# Designing an antibody against TusB

The target, sulfurtransferase complex subunit TusB from Alteromonadaceae: MIVNITQSHLAPSQLAFLQLLNEDDIIIFRADGVYAYAELIKSLSKPNSLTLKEDCLARGINGAHSVTMSELIKLQQTHQQWITL

The starting antibody Fv: VH: EVQLQESGPSLVKPSQTLSLTCSVTGDSIKSGFWNWIRKFPGNKLEYMGYILVHDFTLYNPSLKSRISITRDTSKNQYYLQLNSVTTEDTATYYCARLSQTGENNYWGQGTTLTVSS VL: DVLMTQTPLSLPVSLGDQASISCRSSQSLSGSDGEALLEWYLQKPGQSPKLLIYKVSNRASGVPDRFSGSGSGTDFTLKISRVEAEDLGVYYCFQKTFGPFTFGAGTKLELK

Predicted structure:
Amino acid sequence: MIVNITQSHLAPSQLAFLQLLNEDDIIIFRADGVYAYAELIKSLSKPNSLTLKEDCLARGINGAHSVTMSELIKLQQTHQQWITL
Amino acid sequence: EVQLQESGPSLVKPSQTLSLTCSVTGDSIKSGFWNWIRKFPGNKLEYMGYILVHDFTLYNPSLKSRISITRDTSKNQYYLQLNSVTTEDTATYYCARLSQTGENNYWGQGTTLTVSS
Amino acid sequence: DVLMTQTPLSLPVSLGDQASISCRSSQSLSGSDGEALLEWYLQKPGQSPKLLIYKVSNRASGVPDRFSGSGSGTDFTLKISRVEAEDLGVYYCFQKTFGPFTFGAGTKLELK
């Protein structure tokens, strides 16, 4: 599963959902979700977090493992389900 | 404790393919970012790239046409291939597990590979 | 690519001296909401790099308090308050804010 985080703040039910993700799931911080990255990465046990480079640069956010949109498109070839929070 | 160990040949001829193995113990490579870094003569370090779940890879653009990073999760190993090597690829190669934002970084001991006729 | 410029490239010292190493990035690593993802490593001869400092100023576990990091924007500094023999080696700054990740050229801390 690939989970897009596009909001700067998540509801408690959305945070609980993130804790249920499997070791092969990916979390992608994009749009205003890049503001949530610094706080959420501290509490998440999932090591598979990416940030969208364009959205980080536009907002002045420091995201480790930033990827461009063209690099991110390679994940579409994995046939994973994509959801947005 | 997570441990990484590089293995492979110490000598490769120009125009051949460099192939290295990183063997990992103490953690599963099924998730997380598994990296390759090299150190040239003269002590310069270069980040080469990583492999992630679903074989998603990201490469340093300077190497993109020559580099391939793959993994075998059943052996808990990941691999580096570098095609069409020249003497400029002579370096010590490290595999590493790097934290995204914290201090949990684990490096292999490194393996020196020489490209020479 | 973000260029990381370290100065000096060689730093001869006597044991007990204070040492200071500068790292300058070609673009700002500081964001509006977060610290720069700027790290410092020490590599001793025959060893792999060891993390000293992460996120500019946080000491890694087991790193003595004589090591301190500071800086923001494009300018970052590693200080060693009293150099000991075990501190000799090559120091690298490393940025993970922008891909591809880049290292400084290294600073060799060595005895006079």

The heavy chain meets the target's acidic Glu23–Asp24 loop, Asn48, and a nonpolar surface including Ile26, Leu50, Val67 and Leu75. The light chain lies along the target's Gly60–Ala64 loop, and both chains touch target His65. Residues are numbered sequentially along each chain, not by an antibody scheme.

All structures and outcomes here are computed, not measured. Each variant is made from the incumbent, the best design so far, and compared with it.

1. What is the likely effect of tyrosine in place of heavy-chain Val53 and isoleucine in place of heavy-chain Gln100? A large predicted loss in binding, with no reliable placement on the target. Val53 rests against target Asp24, Ile26 and Asn48, while Gln100 hydrogen-bonds to target His65 and the Ser49 backbone. Tyrosine may crowd its site, and isoleucine's side chain cannot hydrogen-bond; either could be responsible.

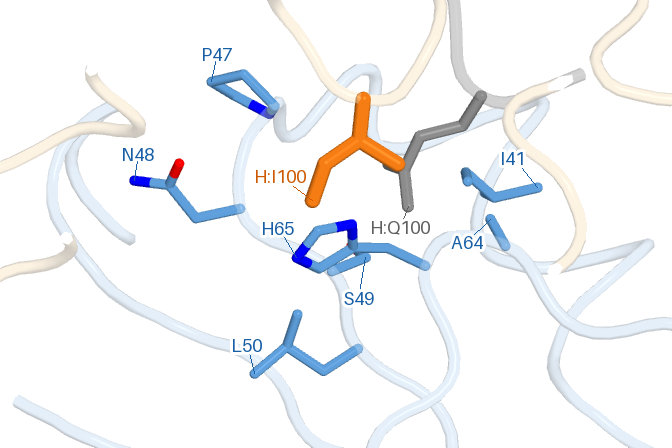
Isoleucine in place of heavy-chain Gln100 near target Ser49 and His65, with the old side chain gray, the new one orange and target residues blue. In every panel, a dashed line is a polar contact in that particular model; some don't hold up in repeat predictions, and the text doesn't count them.

2. Are serine in place of heavy-chain Tyr50, leucine in place of heavy-chain His54 and proline in place of light-chain Ala36 beneficial, detrimental or neutral? Very detrimental, by prediction, leaving the pose uncertain. In the incumbent, Tyr50 touches target His65, His54 hydrogen-bonds to the target's Asp24 backbone, and Ala36 grazes target Asn62. Lost bulk, lost polarity or a stiffened loop could each contribute.

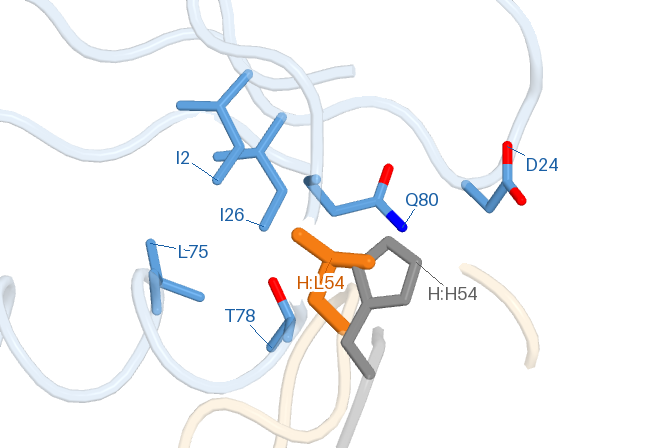
Leucine in place of heavy-chain His54 near target Asp24, Ile26 and Gln80, with the variant laid onto the earlier design's pose.

3. Does glycine in place of heavy-chain His54 weaken or strengthen binding? It greatly weakens predicted binding, and no dependable pose emerges. Besides its hydrogen bond, histidine lies against target Ile26, Thr78 and Gln80. Glycine has no side chain and loosens the backbone, so this single change suggests the position needs filling.

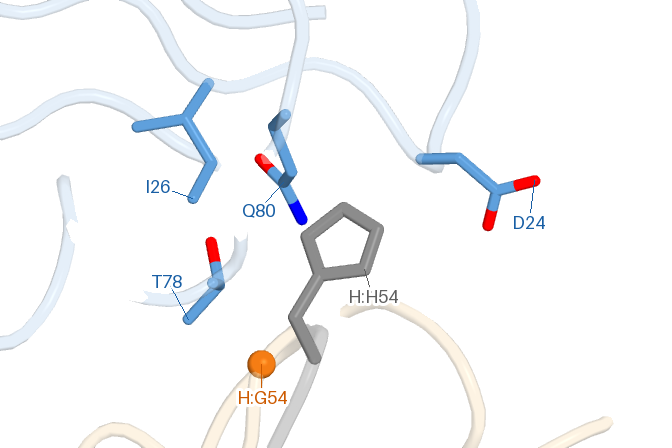
Glycine in place of heavy-chain His54, with target Asp24, Ile26, Thr78 and Gln80.

4. Would methionine in place of light-chain Asp33 give a better binder? No, a worse one is predicted. Methionine keeps aspartate's contact with target Ile61 and reaches target Tyr35, but heavy-chain Thr101 leaves target Ile41. The added nonpolar contact brings no net benefit, perhaps because the fit shifts elsewhere.

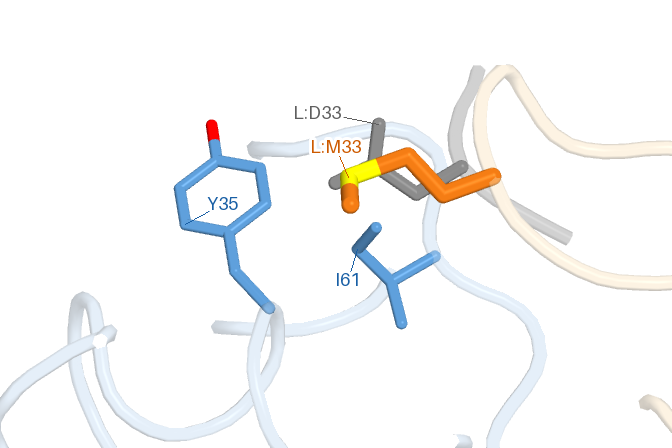
Methionine in place of light-chain Asp33, beside target Tyr35 and Ile61.

5. Would alanine in place of heavy-chain Gly32 and leucine in place of heavy-chain Phe33 make the antibody bind any differently? Yes, far more weakly in the prediction, which cannot settle on a pose. Gly32's backbone hydrogen-bonds to target Asn48, and Phe33 lies against target Leu50 and His65. Leucine may cover these less well than a flat ring, though alanine could also disturb the loop.

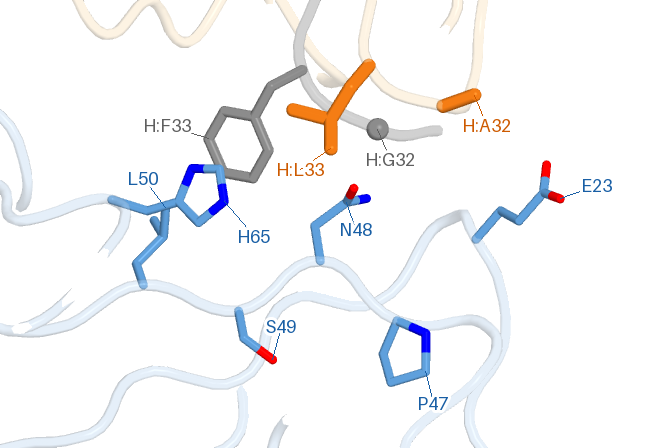
Alanine and leucine in place of heavy-chain Gly32 and Phe33, near target Asn48, Leu50 and His65.

6. Do tryptophan in place of heavy-chain Phe33, isoleucine in place of heavy-chain Val53 and tyrosine in place of light-chain Leu37 make a weaker binder? Yes, a much weaker one is expected, without a trustworthy pose. The original residues touch target Leu50 and His65, the Asp24 region, and Ala64, respectively. All three replacements are larger, so crowding is plausible but cannot be traced to one.

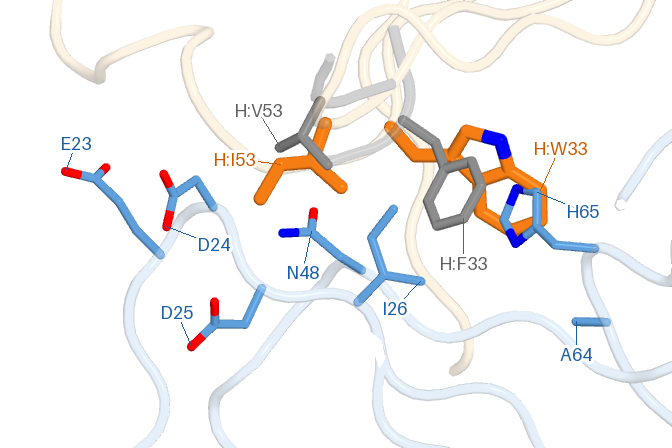
Tryptophan and isoleucine in place of heavy-chain Phe33 and Val53 near target Asp24, Asn48 and His65, with the variant laid onto the earlier design's pose.

7. What is threonine in place of heavy-chain Ser31 likely to do? It is likely to reduce binding. Both residues touch target Glu23, and both carry a hydroxyl. Threonine's extra methyl may sit awkwardly, but the contacts do not explain the loss.

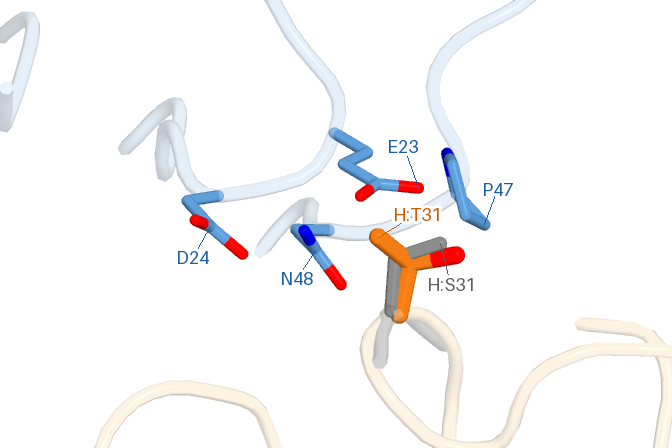
Threonine in place of heavy-chain Ser31, near target Glu23 and Asn48.

8. Is methionine in place of heavy-chain Leu98 helpful, harmful or neutral? Harmful to predicted binding. Neither residue makes lasting contact with the target, so any cause is probably indirect, perhaps altered support for the CDR-H3 loop.

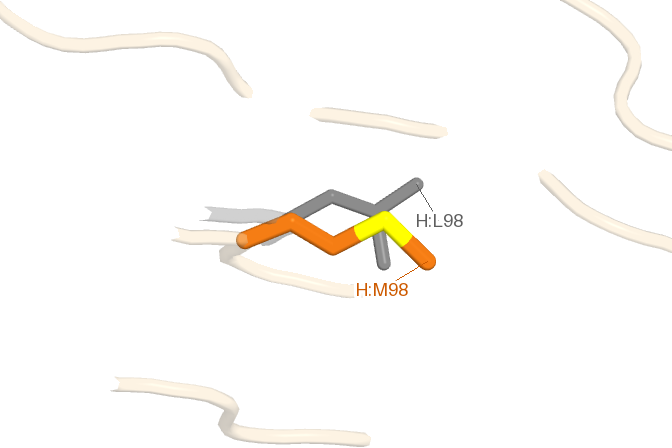
Methionine in place of heavy-chain Leu98, with no target residue close enough to draw.

9. Do arginine in place of heavy-chain Ser28, serine in place of heavy-chain Gly32 and histidine in place of light-chain Asp33 strengthen or weaken binding? They weaken computed binding. Position 28 stays off the target, Ser32 keeps the backbone bond to target Asn48, and His33 adds target Tyr35 to the Ile61 contact. Heavy-chain Lys30 gains a salt bridge to target Asp24, while heavy-chain His54 leaves target Thr78. As with methionine, reaching Tyr35 accompanies a loss, though here the blame cannot be assigned.

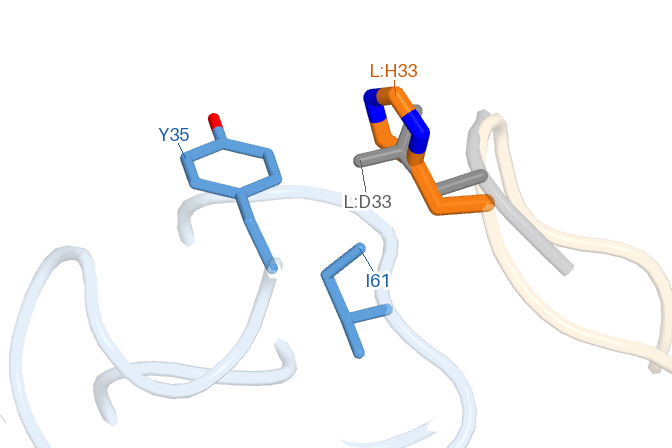
Histidine in place of light-chain Asp33, beside target Tyr35 and Ile61.

10. Would lysine in place of heavy-chain His54 and glutamate in place of light-chain Ala60 improve the binder? Yes, a better binder is predicted, and it becomes the incumbent. Lysine keeps the bond to the target's Asp24 backbone and the contacts with Ile26 and Gln80, gives up Thr78, and adds a hydrogen bond to Gln80. Heavy-chain Gln100 loses its bond to target His65. Position 60 stays clear of the target, so a long, positive side chain beside the acidic loop is the likelier cause, although it is not tested alone.

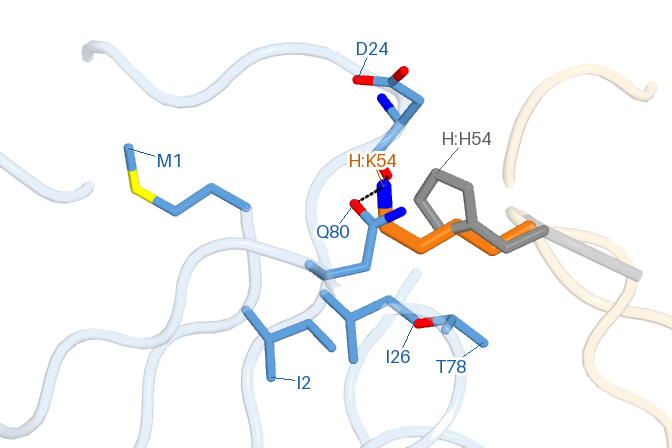
Lysine in place of heavy-chain His54, among target Asp24, Ile26 and Gln80.

11. Would serine in place of heavy-chain Thr57, with glutamine and glycine in place of light-chain Leu29 and Ser30, alter binding? No, the prediction is essentially unchanged, and the incumbent stays. Position 57 loses only a faint contact with target Lys74, and position 30 remains marginal. Gln29 bonds to target Asn62 through its backbone, just as leucine does, which probably explains why that exchange is tolerated.

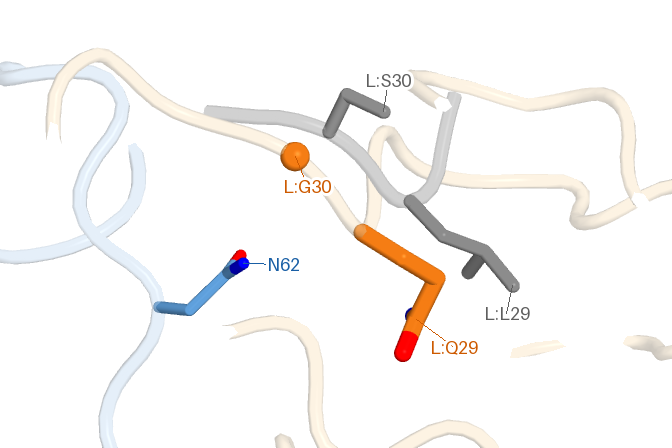
Glutamine and glycine in place of light-chain Leu29 and Ser30, near target Asn62.

12. Do leucine in place of heavy-chain Phe33 and isoleucine in place of heavy-chain Lys54 weaken the binder? Yes, severely by prediction, and its placement becomes doubtful. The variant removes both the ring against target Leu50 and His65 and the amine that can bond to target Asp24 and Gln80. Either loss could matter.

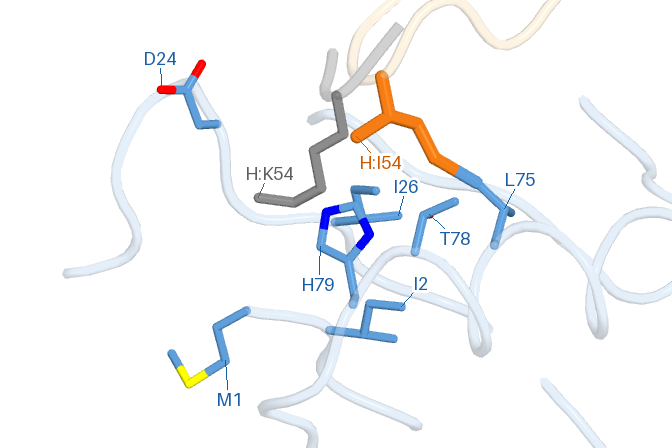
Isoleucine in place of heavy-chain Lys54, near target Asp24, Ile26 and Thr78.

13. What is the likely effect of asparagine in place of light-chain Thr97? Likely no real change in binding, so threonine stays. Threonine rests against target Asn62, whereas asparagine only brushes Asn62, Gly63 and Ser66. Heavy-chain Lys30 also leaves target Glu23. The new amide finds no steady hydrogen bond here.

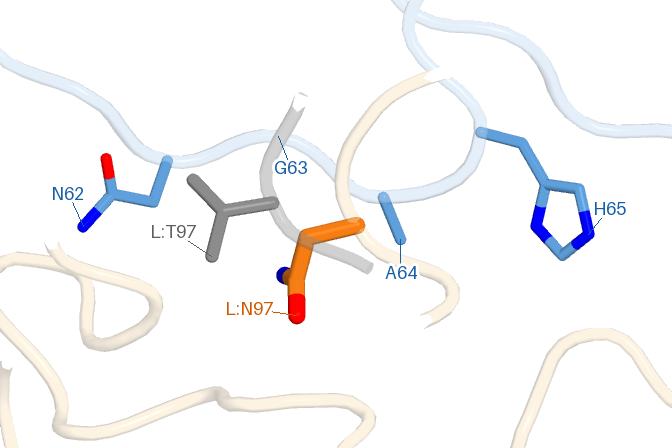
Asparagine in place of light-chain Thr97, beside the target's Asn62–His65 stretch.

14. Is serine in place of heavy-chain Val53 beneficial, detrimental or neutral? Beneficial in the prediction, and it is carried forward. Valine only packs against target Asp24, Ile26 and Asn48; serine gives up Ile26 but hydrogen-bonds to Asn48 and the Asp24 backbone. Neighboring Lys54 trades its own bond to that backbone for salt bridges with target Asp24 and Asp25. A small hydroxyl seems to suit this polar spot and let the lysine reach the acids.

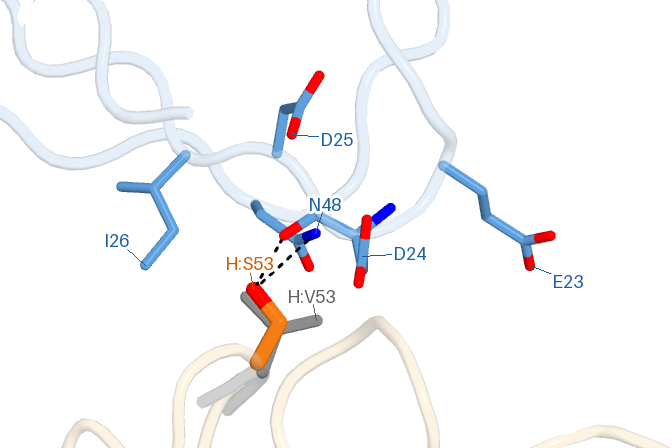
Serine in place of heavy-chain Val53, near target Asp24, Asp25 and Asn48.

15. Do leucine in place of heavy-chain Phe33, tyrosine in place of heavy-chain Phe56 and proline in place of light-chain Leu29 weaken or strengthen binding? They sharply weaken predicted binding, leaving no convincing pose. Phe56 lies against target Leu50, Val67, Glu71 and Leu75, a largely nonpolar patch where a hydroxyl may fit poorly. Proline lacks a backbone NH and could disrupt position 29's bond to target Asn62. Leu33, again removing the ring beside target His65, is also suspect.

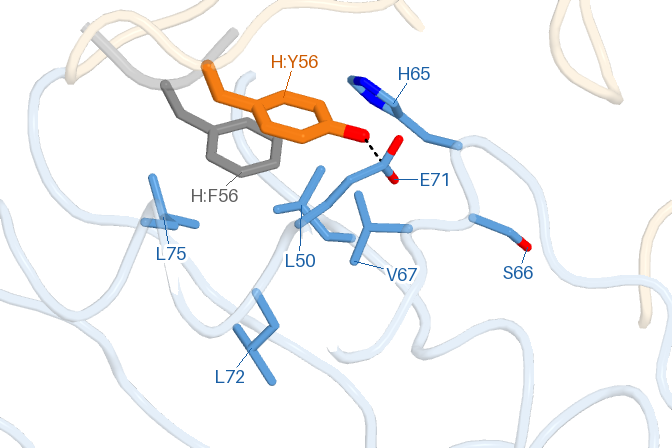
Tyrosine in place of heavy-chain Phe56, among target Leu50, Val67, Glu71 and Leu75.

16. Would asparagines in place of light-chain Glu35 and Thr97, with tyrosine in place of light-chain Phe101, give a better binder? Yes, by prediction, and all three enter the incumbent. Where Glu35 only skims target Asn62, Asn35 hydrogen-bonds to it and to the Gly63 backbone. Asn97 keeps threonine's contact with Asn62 and backbone link to Ser66, adding bonds to the target backbone at Gly63 and His65. Tyr101 retains the ring contact with His65 and adds a hydrogen bond. Light-chain Lys96 and Gly99 gain backbone bonds to target His65 and Ser66. Asn97 alone was neutral in an earlier incumbent, so the gain may depend on its companions.

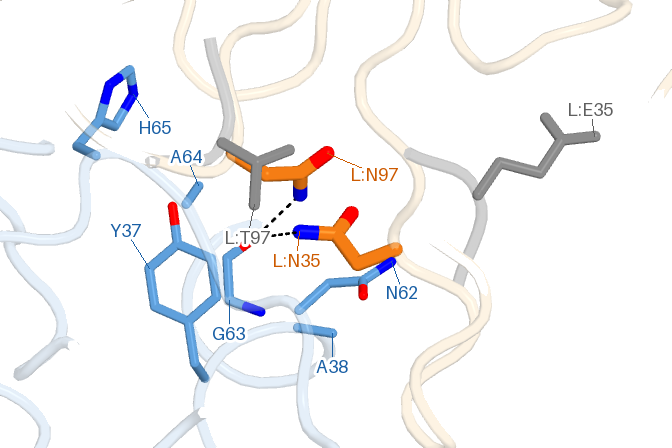
Asparagines in place of light-chain Glu35 and Thr97, along the target's Asn62–His65 stretch.

17. Would asparagine in place of heavy-chain Ser31 and arginine in place of light-chain Gly31 make binding any different? Yes, it is predicted to be far weaker. Asn31 turns serine's faint contacts into packing with target Glu23 and Pro47 and hydrogen bonds to Asp24 and Asn48. However, Arg31 touches target Gly60 and loses glycine's backbone bond to Asn62. Heavy-chain Lys54 shifts toward target Met1, Ile2 and His79, losing its Asp24 packing and Gln80 bond. The new contacts appear to cost more valuable ones.

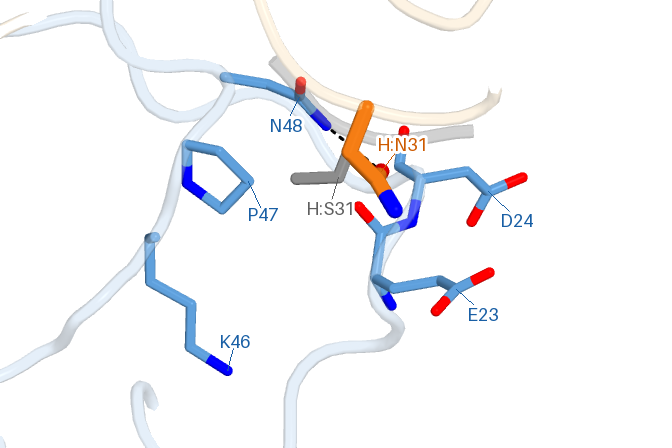
Asparagine in place of heavy-chain Ser31, near target Glu23, Asp24, Pro47 and Asn48.

18. Do arginine in place of heavy-chain Lys30 and glutamine in place of light-chain Gly34 make a weaker binder? Not weaker, just equivalent in the prediction, so neither is kept. Arginine exchanges lysine's contact with target Glu23 for a salt bridge to Asp24, and position 34 stays off the target. Heavy-chain Gln100 gains a backbone bond to target His65. The bridge may add little because heavy-chain Lys54 already pairs with Asp24.

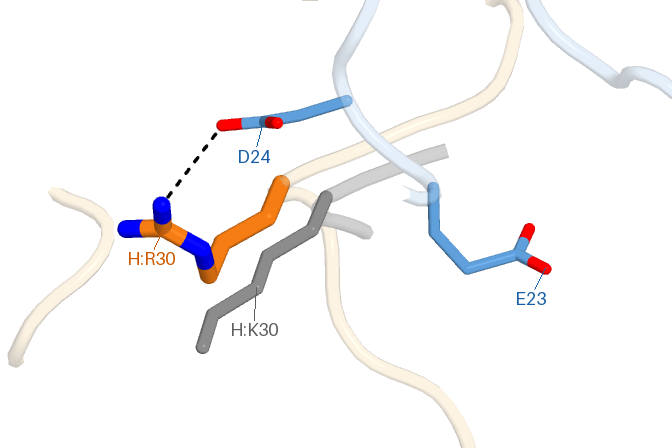
Arginine in place of heavy-chain Lys30, beside target Glu23 and Asp24.

The best design overall is variant 16: VH: EVQLQESGPSLVKPSQTLSLTCSVTGDSIKSGFWNWIRKFPGNKLEYMGYILSKDFTLYNPSLKSRISITRDTSKNQYYLQLNSVTTEDTATYYCARLSQTGENNYWGQGTTLTVSS VL: DVLMTQTPLSLPVSLGDQASISCRSSQSLSGSDGNALLEWYLQKPGQSPKLLIYKVSNRESGVPDRFSGSGSGTDFTLKISRVEAEDLGVYYCFQKNFGPYTFGAGTKLELK

It carries heavy-chain Ser53 and Lys54 with light-chain Asn35, Glu60, Asn97 and Tyr101. It is predicted to bind far better than the starting antibody, with a confidently modelled interface.

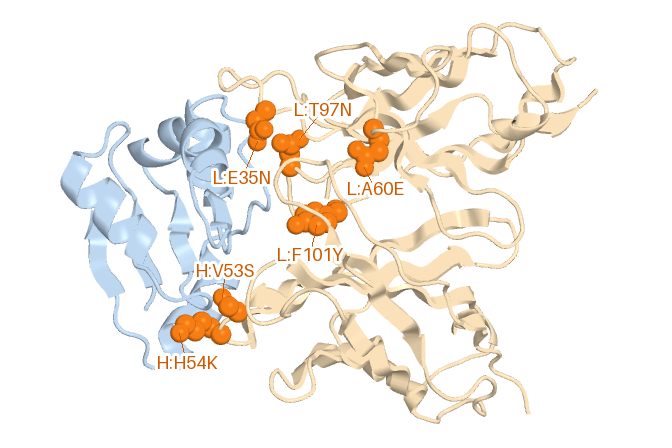
The final complex, with the target pale blue, the antibody pale orange and side chains that differ from the start as orange spheres.

At the target's acidic loop, the predictions favor a small hydrogen-bonding residue at heavy-chain 53 and a long, positive one at 54. Serine links target Asp24 and Asn48, while lysine reaches Asp24, Asp25 and Gln80. Over target Leu50 and its neighbors, they favor keeping heavy-chain Phe33 and Phe56, although neither is changed alone.

Along the target's Asn62–Ser66 stretch, they favor a hydrogen-bond network, much of it through backbone atoms. Light-chain Asn35, Asn97 and Tyr101 supply compact amides and a hydroxyl-bearing ring as a set, alongside the backbones of light-chain 29, 31, 96 and 99.

The predictions disfavor glycine at heavy-chain 54, threonine at heavy-chain 31 and methionine at heavy-chain 98 or light-chain 33. On the weaker evidence of combined changes, they also disfavor nonpolar residues at heavy-chain 54, larger ones at 53, leucine at 33, and proline at light-chain 29 or arginine at light-chain 31. Extra contacts are not enough by themselves, especially when they displace those already holding the two target loops.